Engineer: The starting design is a nanobody against small ribosomal subunit protein bS6 from a Clostridiaceae bacterium.

The target sequence is: MVMNKYETMYIISPTVDDEQGKALVEKFNNLISEHGELEKVEEWGRKKLAYEVQDQKEGYYVLLYFSANPEFPAELERNFKINENILKYLILNKED

The nanobody sequence is: DVQLVESGGGLVQPGGSLRLSCAASGRTDNIYVTGWFRQAPGKEREFVVAIYRGGTTFDAVSLEGRFTISRDNAKNTVYLQINSLRPEDTAVYYCASGTEDFIFGIDDEPGMDYWGQGTLVTVSS

Computed backbone of the complex, before any changes:
Amino acid sequence: MVMNKYETMYIISPTVDDEQGKALVEKFNNLISEHGELEKVEEWGRKKLAYEVQDQKEGYYVLLYFSANPEFPAELERNFKINENILKYLILNKED
Amino acid sequence: DVQLVESGGGLVQPGGSLRLSCAASGRTDNIYVTGWFRQAPGKEREFVVAIYRGGTTFDAVSLEGRFTISRDNAKNTVYLQINSLRPEDTAVYYCASGTEDFIFGIDDEPGMDYWGQGTLVTVSS
Repeated sequence: MVMNKYETMYIISPTVDDEQGKALVEKFNNLISEHGELEKVEEWGRKKLAYEVQDQKEGYYVLLYFSANPEFPAELERNFKINENILKYLILNKED
Repeated sequence: DVQLVESGGGLVQPGGSLRLSCAASGRTDNIYVTGWFRQAPGKEREFVVAIYRGGTTFDAVSLEGRFTISRDNAKNTVYLQINSLRPEDTAVYYCASGTEDFIFGIDDEPGMDYWGQGTLVTVSS
């Protein structure tokens, strides 16, 4: 009934090949579309982690803008947490 | 106008801990995000960690959870707790805050409107 606006960013492990990465992006796009309205997807791509003089870590960054009922972000978070290929994620309620 | 003043920097031993403070004054009512950045000698400024108005935090992947941000709204102060310090953490640490709906600090200066002067953290090697 009530729809809130959200932004989310997640980072896919650099060990994931292109095919697996594409499947992950599709998975989360579909998950959001099934529970709300996916408004925009920005694939920022591979970015290096800023670690001075160190071995680099990088990840594949995806940013999504969506609307969903307030119960959905907990489900989205659960899906990020259980996936070993997701290094980090952030979900922000734009209504805060 | 918002003014940010960092404090708490200094010389520490590897493996040690340090807490930095960022005191905000002025018109802080529309601040959406406050974060910490750092700049090591000869390097570009890089994102460390941020806290959003709703309390959600986000830290850079490369820092492996060693950096924790917190906020005391009564004092208009944001803190950075740095644990397990390494020589590569040596840098000037800057506090910054923004009023725009910018969420992700993966680039330098991710839409921050106000910056402090910085506080130097030196980790002996």

Numbering runs sequentially along each chain, with no antibody scheme. How does the design sit?

Analyst: Every structure and every verdict on binding here comes from prediction, with nothing measured. The binder's CDR2 lies across the target's strands, with Y52, T56 and F58 covering target M9, L90 and L92, and D59 forming a salt bridge with target K88. In CDR3, I103 rests on target E7, and I106 on target W44, K47 and Y61. Binder D101 pairs with target K94 but lies near the like charge of target E7. The framework adds contacts around target residues 49 to 57.

Engineer: What does F102S do? Binder F102 has no lasting contact with the target.

Analyst: The mutant is a poorer predicted binder, so the starting design remains the current lead. No reliable pose emerges, and the contacts don't explain why.

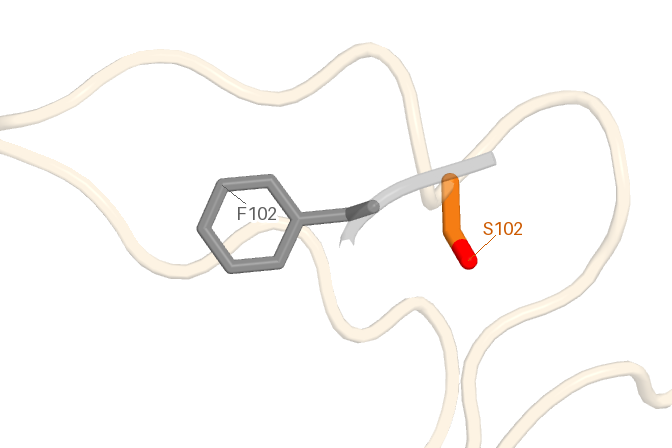
F102S is laid onto the earlier pose, with no target residue near enough to draw; close-ups show the old side chain gray, the new one orange and target residues blue. Throughout, dashed lines are the polar contacts of just the one model drawn; the text follows the consensus of the predictions, so the two can differ.

Engineer: What about Y32K/F102S/I103L/F104R? Binder Y32 grazes target L92, F102 is free, I103 rests on target E7, and F104 brushes target M9.

Analyst: This outperforms in silico, and all four replacements enter the current lead. The pose shifts. L103 hydrogen bonds through its backbone to target E7 and nestles among target E7, T8, L63, L90 and L92. R104 forms a salt bridge with target E42 and lies against target W44. K32 holds no contact, and S102 only skims the target. Hydrophobic burial beside a charge pair plausibly helps, though no single replacement can take the credit.

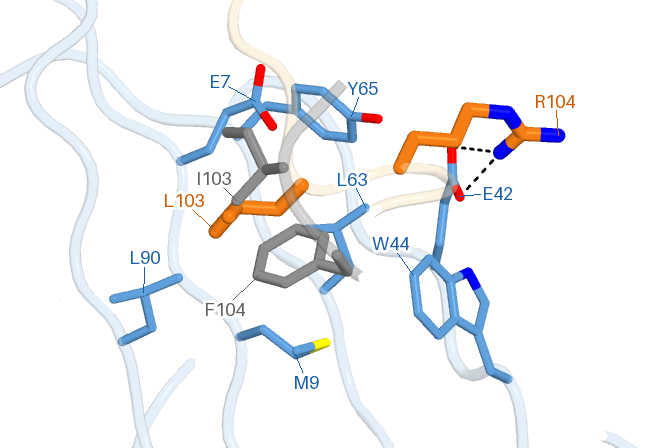
I103L and F104R are shown with target E7, M9, E42, W44, L63, Y65 and L90.

Engineer: And L103M/R104G? Binder L103 sits among those strand residues, while R104 holds target E42 and W44.

Analyst: It is predicted to bind far worse, and its placement is uncertain. Glycine can neither pair with glutamate nor cover tryptophan, and may loosen the loop, but methionine's share of the loss is unknown.

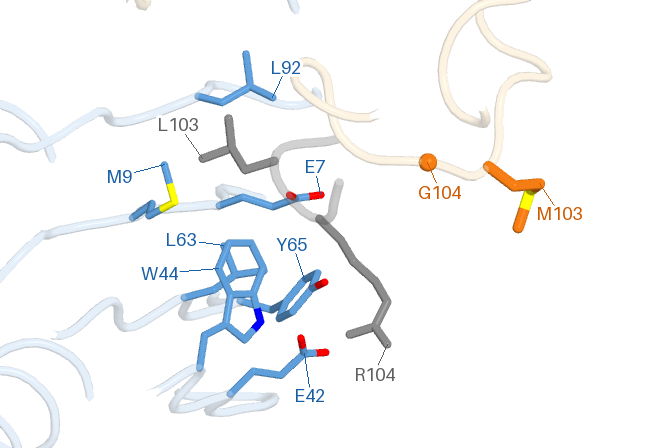
L103M and R104G are laid onto the earlier pose, beside target E7, M9, E42, W44, L63, Y65 and L92.

Engineer: How does F58W fare? Binder F58 lies against target M9, K88 and L90.

Analyst: The replacement is computed to be favorable and joins the current lead. W58 keeps target K88 and L90 and reaches I11 and Y89, though it leaves M9. Elsewhere, binder R53 meets target D96 and I106 meets target W44, while D107 loses a salt bridge with target K47. The larger ring probably covers this mostly hydrophobic patch more fully.

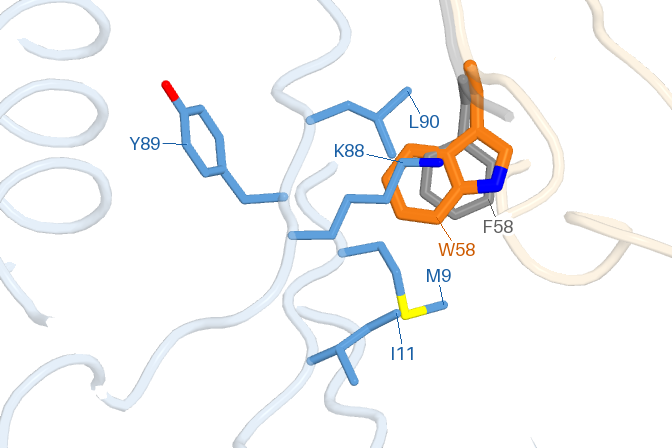
F58W is shown with target M9, I11, K88, Y89 and L90.

Engineer: Consider D59L/D107E. Binder D59 has a salt bridge and a backbone hydrogen bond to target K88, and D107 hydrogen bonds to target Y61.

Analyst: Predicted binding is about the same, so the current lead stays. L59 keeps only the backbone bond, and E107 has no stable partner. Both lost side-chain interactions seem dispensable, although new contacts, including a backbone bond from binder D101 to target K94, may compensate.

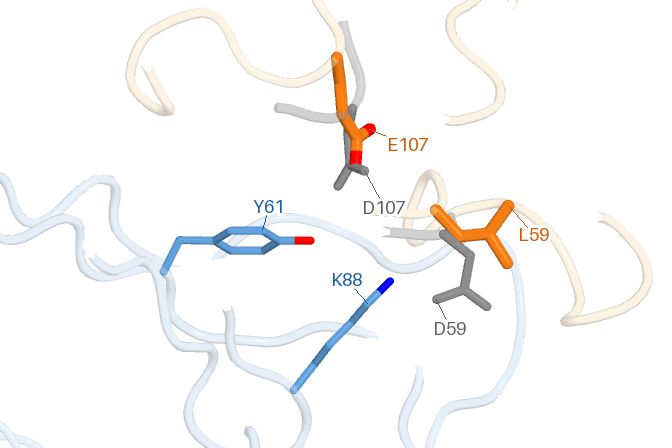
D59L and D107E are shown with target Y61 and K88.

Engineer: What happens with G54N? Binder G54 only brushes target D96.

Analyst: The mutant underperforms badly in silico. N54 makes glancing contact with target L92 and D96, while binder R53 loses target D96 and R104 loses target L63. Two backbone bonds appear elsewhere without rescuing it. The CDR2 turn may need a backbone shape that glycine adopts most easily.

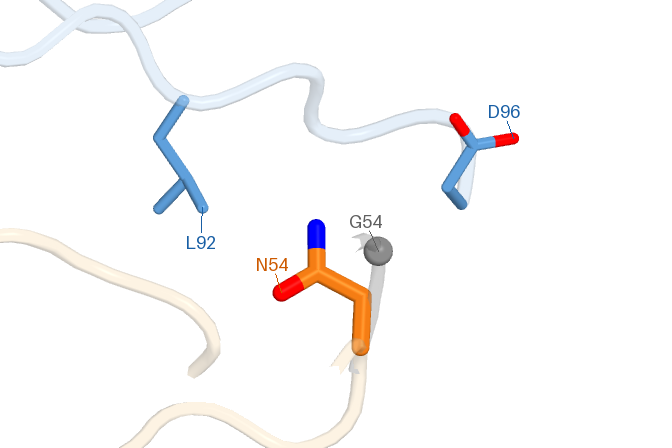
G54N is shown with target L92 and D96.

Engineer: Take W58I/D59L/I106L/D107S. Binder W58 covers target I11 and K88 through L90, D59 holds target K88, I106 touches target M9 and W44, and D107 bonds to target Y61.

Analyst: That is a far poorer predicted binder, with a shifted pose. I58 just skims target Y51 and L90, L59 lets go, L106 keeps only target M9, and S107 meets target W44. Binder D101 also loses target L92 and K94. Removing the broad ring is a plausible cause, but four replacements share the result.

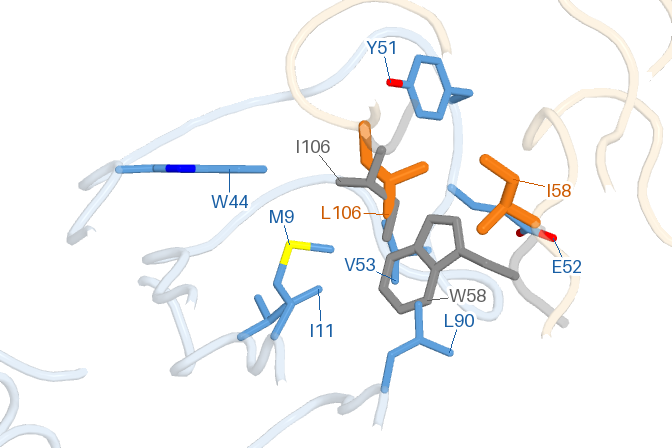
W58I and I106L are shown with target M9, I11, W44, Y51, E52, V53 and L90.

Engineer: How about D101K/D107E? Binder D101 leans on target L92 and K94, forming a salt bridge with the latter, and D107 bonds to target Y61.

Analyst: The pair is predicted to bind better, and both are carried into the current lead. K101 still lies along target L92 and K94, but now hydrogen bonds to the backbone of target N93 and D96, bonds through its own backbone to target K94, and forms a salt bridge with target D96. E107 hardly reaches target Y61. Binder S102 gains a hydrogen bond to target E7, and W58 picks up target M9. Lysine's reach toward the target's C-terminus is the likelier explanation, though it isn't isolated.

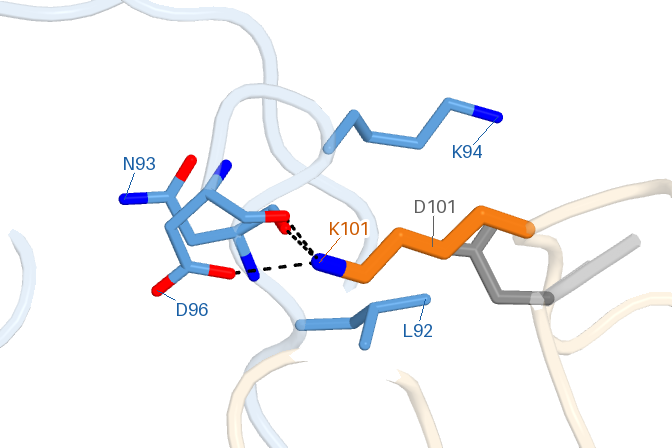
D101K is shown with target L92, N93, K94 and D96.

Engineer: What of D59N/R104S? Binder D59 pairs with target K88, and R104 pairs with target E42 while touching target W44 and L63.

Analyst: Together they are computed to be unfavorable. N59 retains the backbone bond, but both salt bridges go, and S104 only grazes its neighbors. Since an earlier mutant tolerates losing the charge at 59, I suspect the shortened side chain at 104.

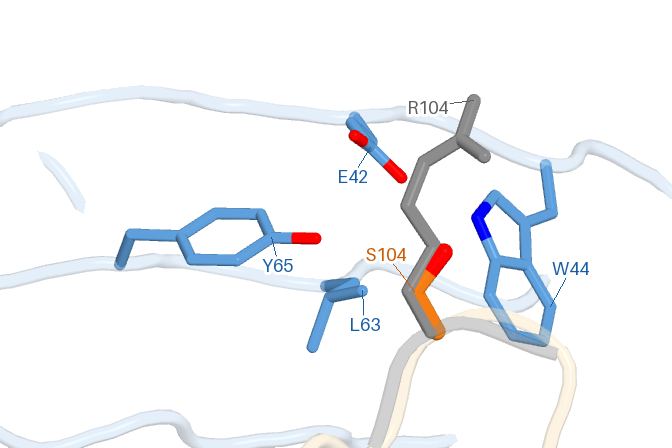
R104S is shown with target E42, W44, L63 and Y65.

Engineer: And Y52V/S102R/L103F/G105S? Binder Y52 touches target L92, S102 bonds to target E7, L103 sits in its hydrophobic patch, and G105 brushes target W44.

Analyst: In silico, this underperforms by a wide margin. V52 and F103 keep their predecessors' partners, and S105 has none. R102 loses the bond to target E7 and sits near the positive target K94, while binder K101 stops lying against that lysine. Charge repulsion may contribute, but the four effects can't be separated.

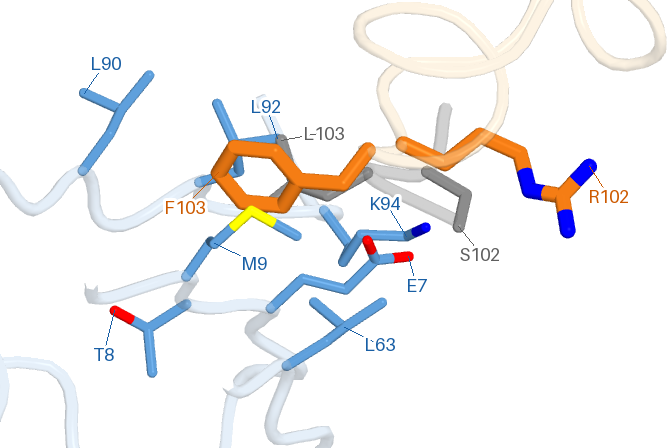
L103F and S102R are shown with target E7, T8, M9, L63, L90, L92 and K94.

Engineer: What does R104A/D108L give? Binder R104 engages target E42, W44 and L63, and D108 lightly touches target K47.

Analyst: Predicted binding is much worse. A104 keeps only target W44, and L108 makes no lasting contact. As with glycine and serine, the residue at 104 is too short and uncharged to pair with target E42, which probably matters, although each of those mutants has a second replacement.

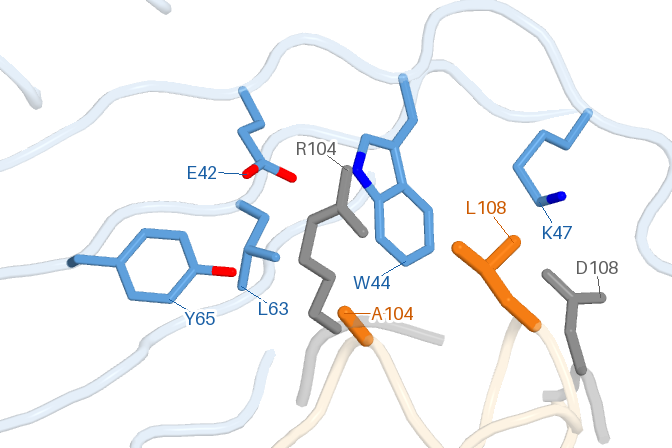
R104A and D108L are shown with target E42, W44, K47, L63 and Y65.

Engineer: Consider W58L/D59Q/K101Q/L103W. Binder W58 and D59 hold the area around target K88, K101 holds target L92 through K94 and D96, and L103 sits between target E7 and L90.

Analyst: This mutant is a much poorer predicted binder and docks differently. L58 moves to target L92 and K94, Q59 bonds backbone to backbone with target N93, and Q101 disengages. W103 stays on the same patch and adds target W44. Changing several anchors together probably costs the original alignment.

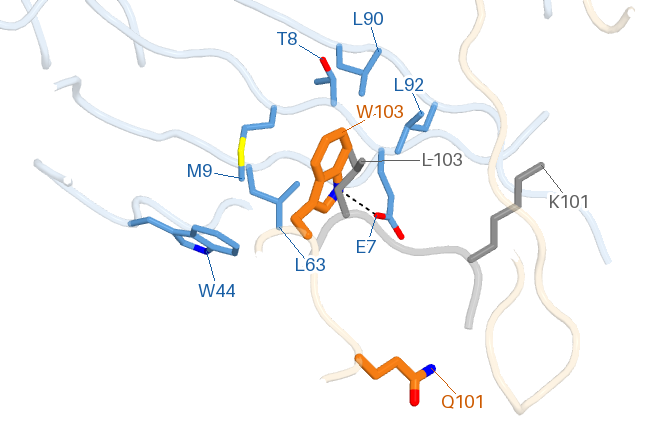
L103W and K101Q are shown with target E7, T8, M9, W44, L63, L90 and L92.

Engineer: How does V33L/D108E compare? Binder V33 makes no regular contact, and D108 grazes target K47.

Analyst: It performs about equally in silico and isn't adopted. L33 stays off the target. E108 reaches a salt bridge with target K47, while binder R104 loses target W44. The changes may cancel, or an exposed charge pair may simply be worth little.

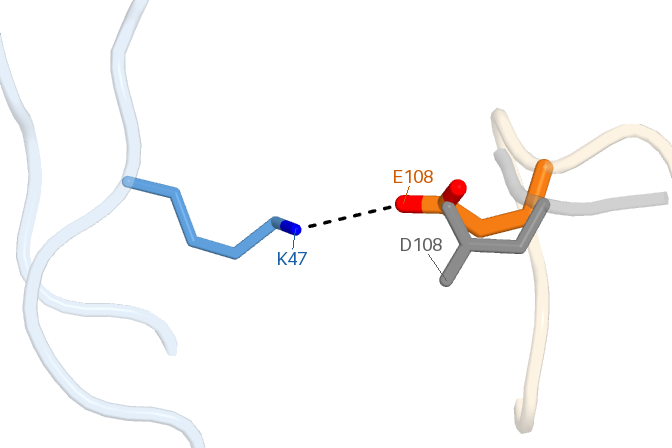
D108E is shown with target K47.

Engineer: What about Y52K/W58L? Binder Y52 rests on target L92, and W58 spans target M9, I11 and K88 through L90.

Analyst: It is predicted to bind worse, in a different pose. K52 lands near the like charge of target K94, and L58 again moves to target L92 and K94. Both mutants with leucine at 58 dock differently, suggesting that the ring helps position CDR2.

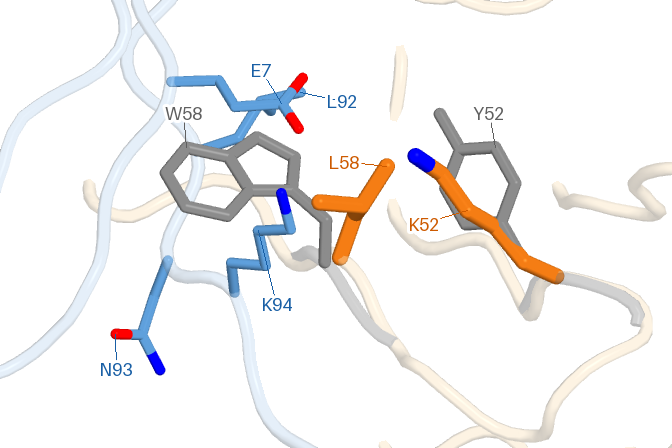
W58L and Y52K are shown with the old binder laid onto the new pose, beside target E7, L92, N93 and K94.

Engineer: And G54A? Binder G54 sits at the fringe of target D96.

Analyst: The replacement is computed to be unfavorable. A54 brushes the same residue, so contacts don't account for it. With asparagine also disfavored, I infer that this turn prefers glycine's flexibility or small size.

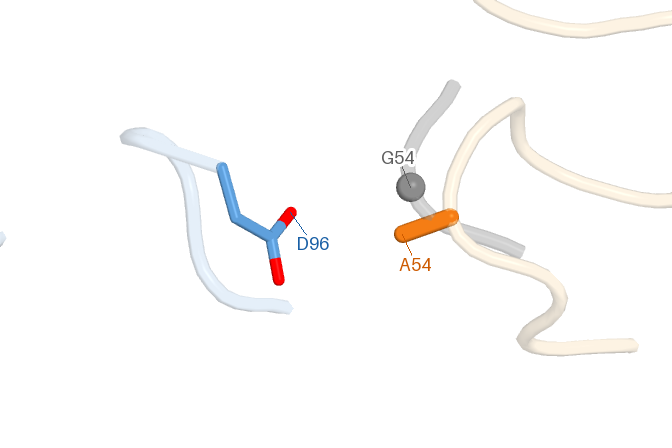
G54A is shown with target D96.

Engineer: What does T56A do? Binder T56 lies against target L90 and L92.

Analyst: Predicted binding is essentially unchanged, and threonine stays. A56 keeps target L90 but loses L92, and binder L103 loses target L90. Threonine's extra bulk and hydroxyl appear to add little.

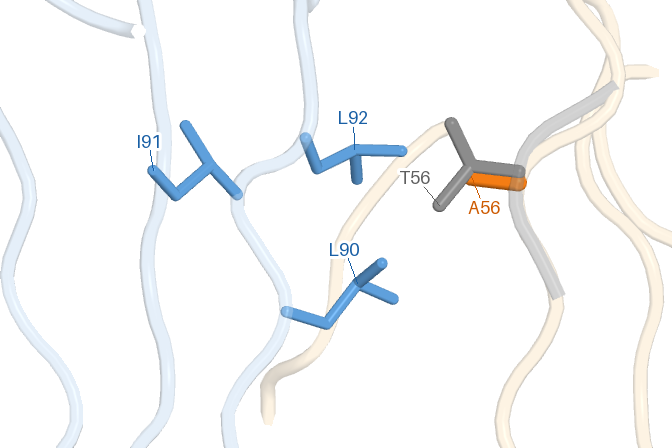
T56A is shown with target L90, I91 and L92.

Engineer: How about K101R? Binder K101 lies along target L92 and K94, hydrogen bonds to target N93, K94 and D96, and pairs its charge with that aspartate.

Analyst: The mutant is a comparable predicted binder, so lysine is kept. R101 preserves the packing and the bonds to target N93 and K94, but only rests against target D96. A long side chain that donates hydrogen bonds may matter more than that particular salt bridge.

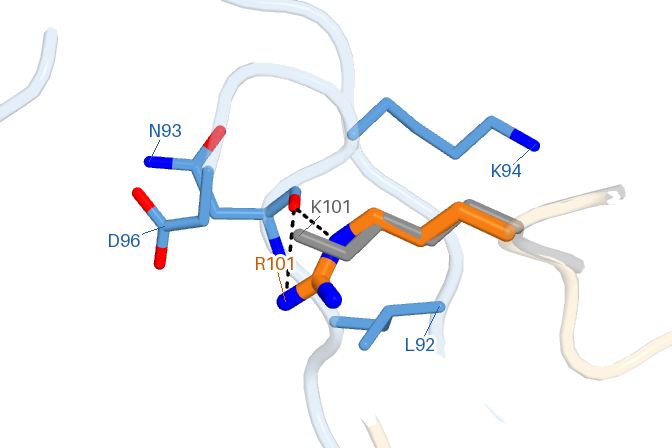
K101R is shown with target L92, N93, K94 and D96.

Engineer: Take Y52I/D59S. Binder Y52 touches target L92, and D59 has its salt bridge and backbone bond to target K88.

Analyst: It underperforms severely in silico. I52 still touches target L92, and S59 hydrogen bonds to target K88 through backbone and side chain. However, binder K101 stops lying against target K94, and R104 leaves target L63. The mutant containing Y52V shows the same two losses, so tyrosine may brace CDR3, though it is never replaced alone.

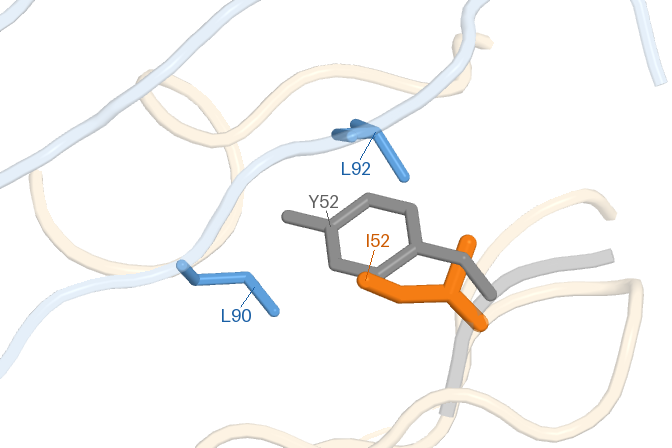
Y52I is shown with target L90 and L92.

Engineer: What about G98S? Binder G98 has no persistent target contact.

Analyst: The replacement is computed to be neutral and isn't kept. S98 also stays clear of the target, and the position apparently has room for a small side chain.

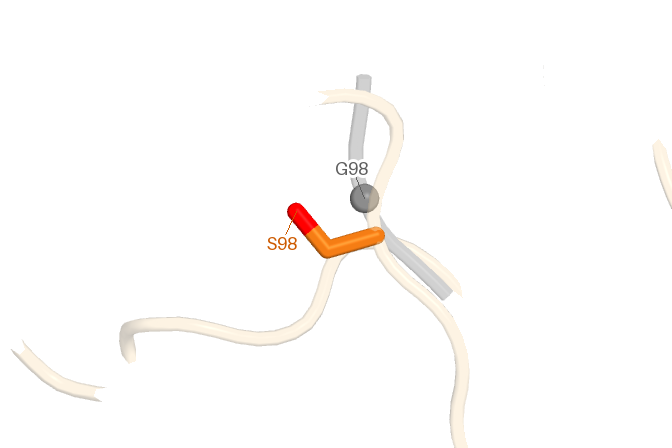
G98S is shown with no target residue near enough to draw.

Engineer: Which design comes out best overall?

Analyst: The current lead, carrying Y32K/F58W/D101K/F102S/I103L/F104R/D107E. It is predicted to bind far better than the start, with a confidently modelled interface.

Its sequence is: DVQLVESGGGLVQPGGSLRLSCAASGRTDNIKVTGWFRQAPGKEREFVVAIYRGGTTWDAVSLEGRFTISRDNAKNTVYLQINSLRPEDTAVYYCASGTEKSLRGIEDEPGMDYWGQGTLVTVSS

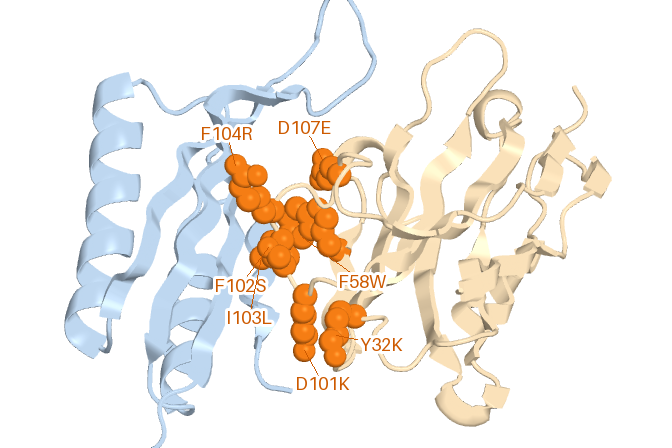
The final complex is shown with the target pale blue, the binder pale orange, and side chains that differ from the start as orange spheres.

Engineer: So what does this target want from a binder?

Analyst: The predictions favor hydrophobic cover across its strands, with polar anchors at the edges. At binder 58, they favor a broad aromatic ring over target M9, I11 and K88 through L90. At 103, leucine fits among target M9, L63, L90 and L92 while its backbone bonds to target E7. At 104, they favor arginine, long enough to lie against target W44 and pair with target E42. At 101, lysine or arginine reaches the target's C-terminal backbone. Binder S102 adds a bond to target E7 in this setting, Y52 covers target L92, and V61 touches target L49 and K88.

Binder positions 33, 56, 98, 107 and 108 tolerate modest changes, and the backbone bond at 59 may count for more than its charge. The predictions argue against replacing G54. Less directly, since the evidence comes from combined replacements, they disfavor small residues at 104, aliphatic residues at 52 or 58, and positive charges at 52 or 102 that face target K94.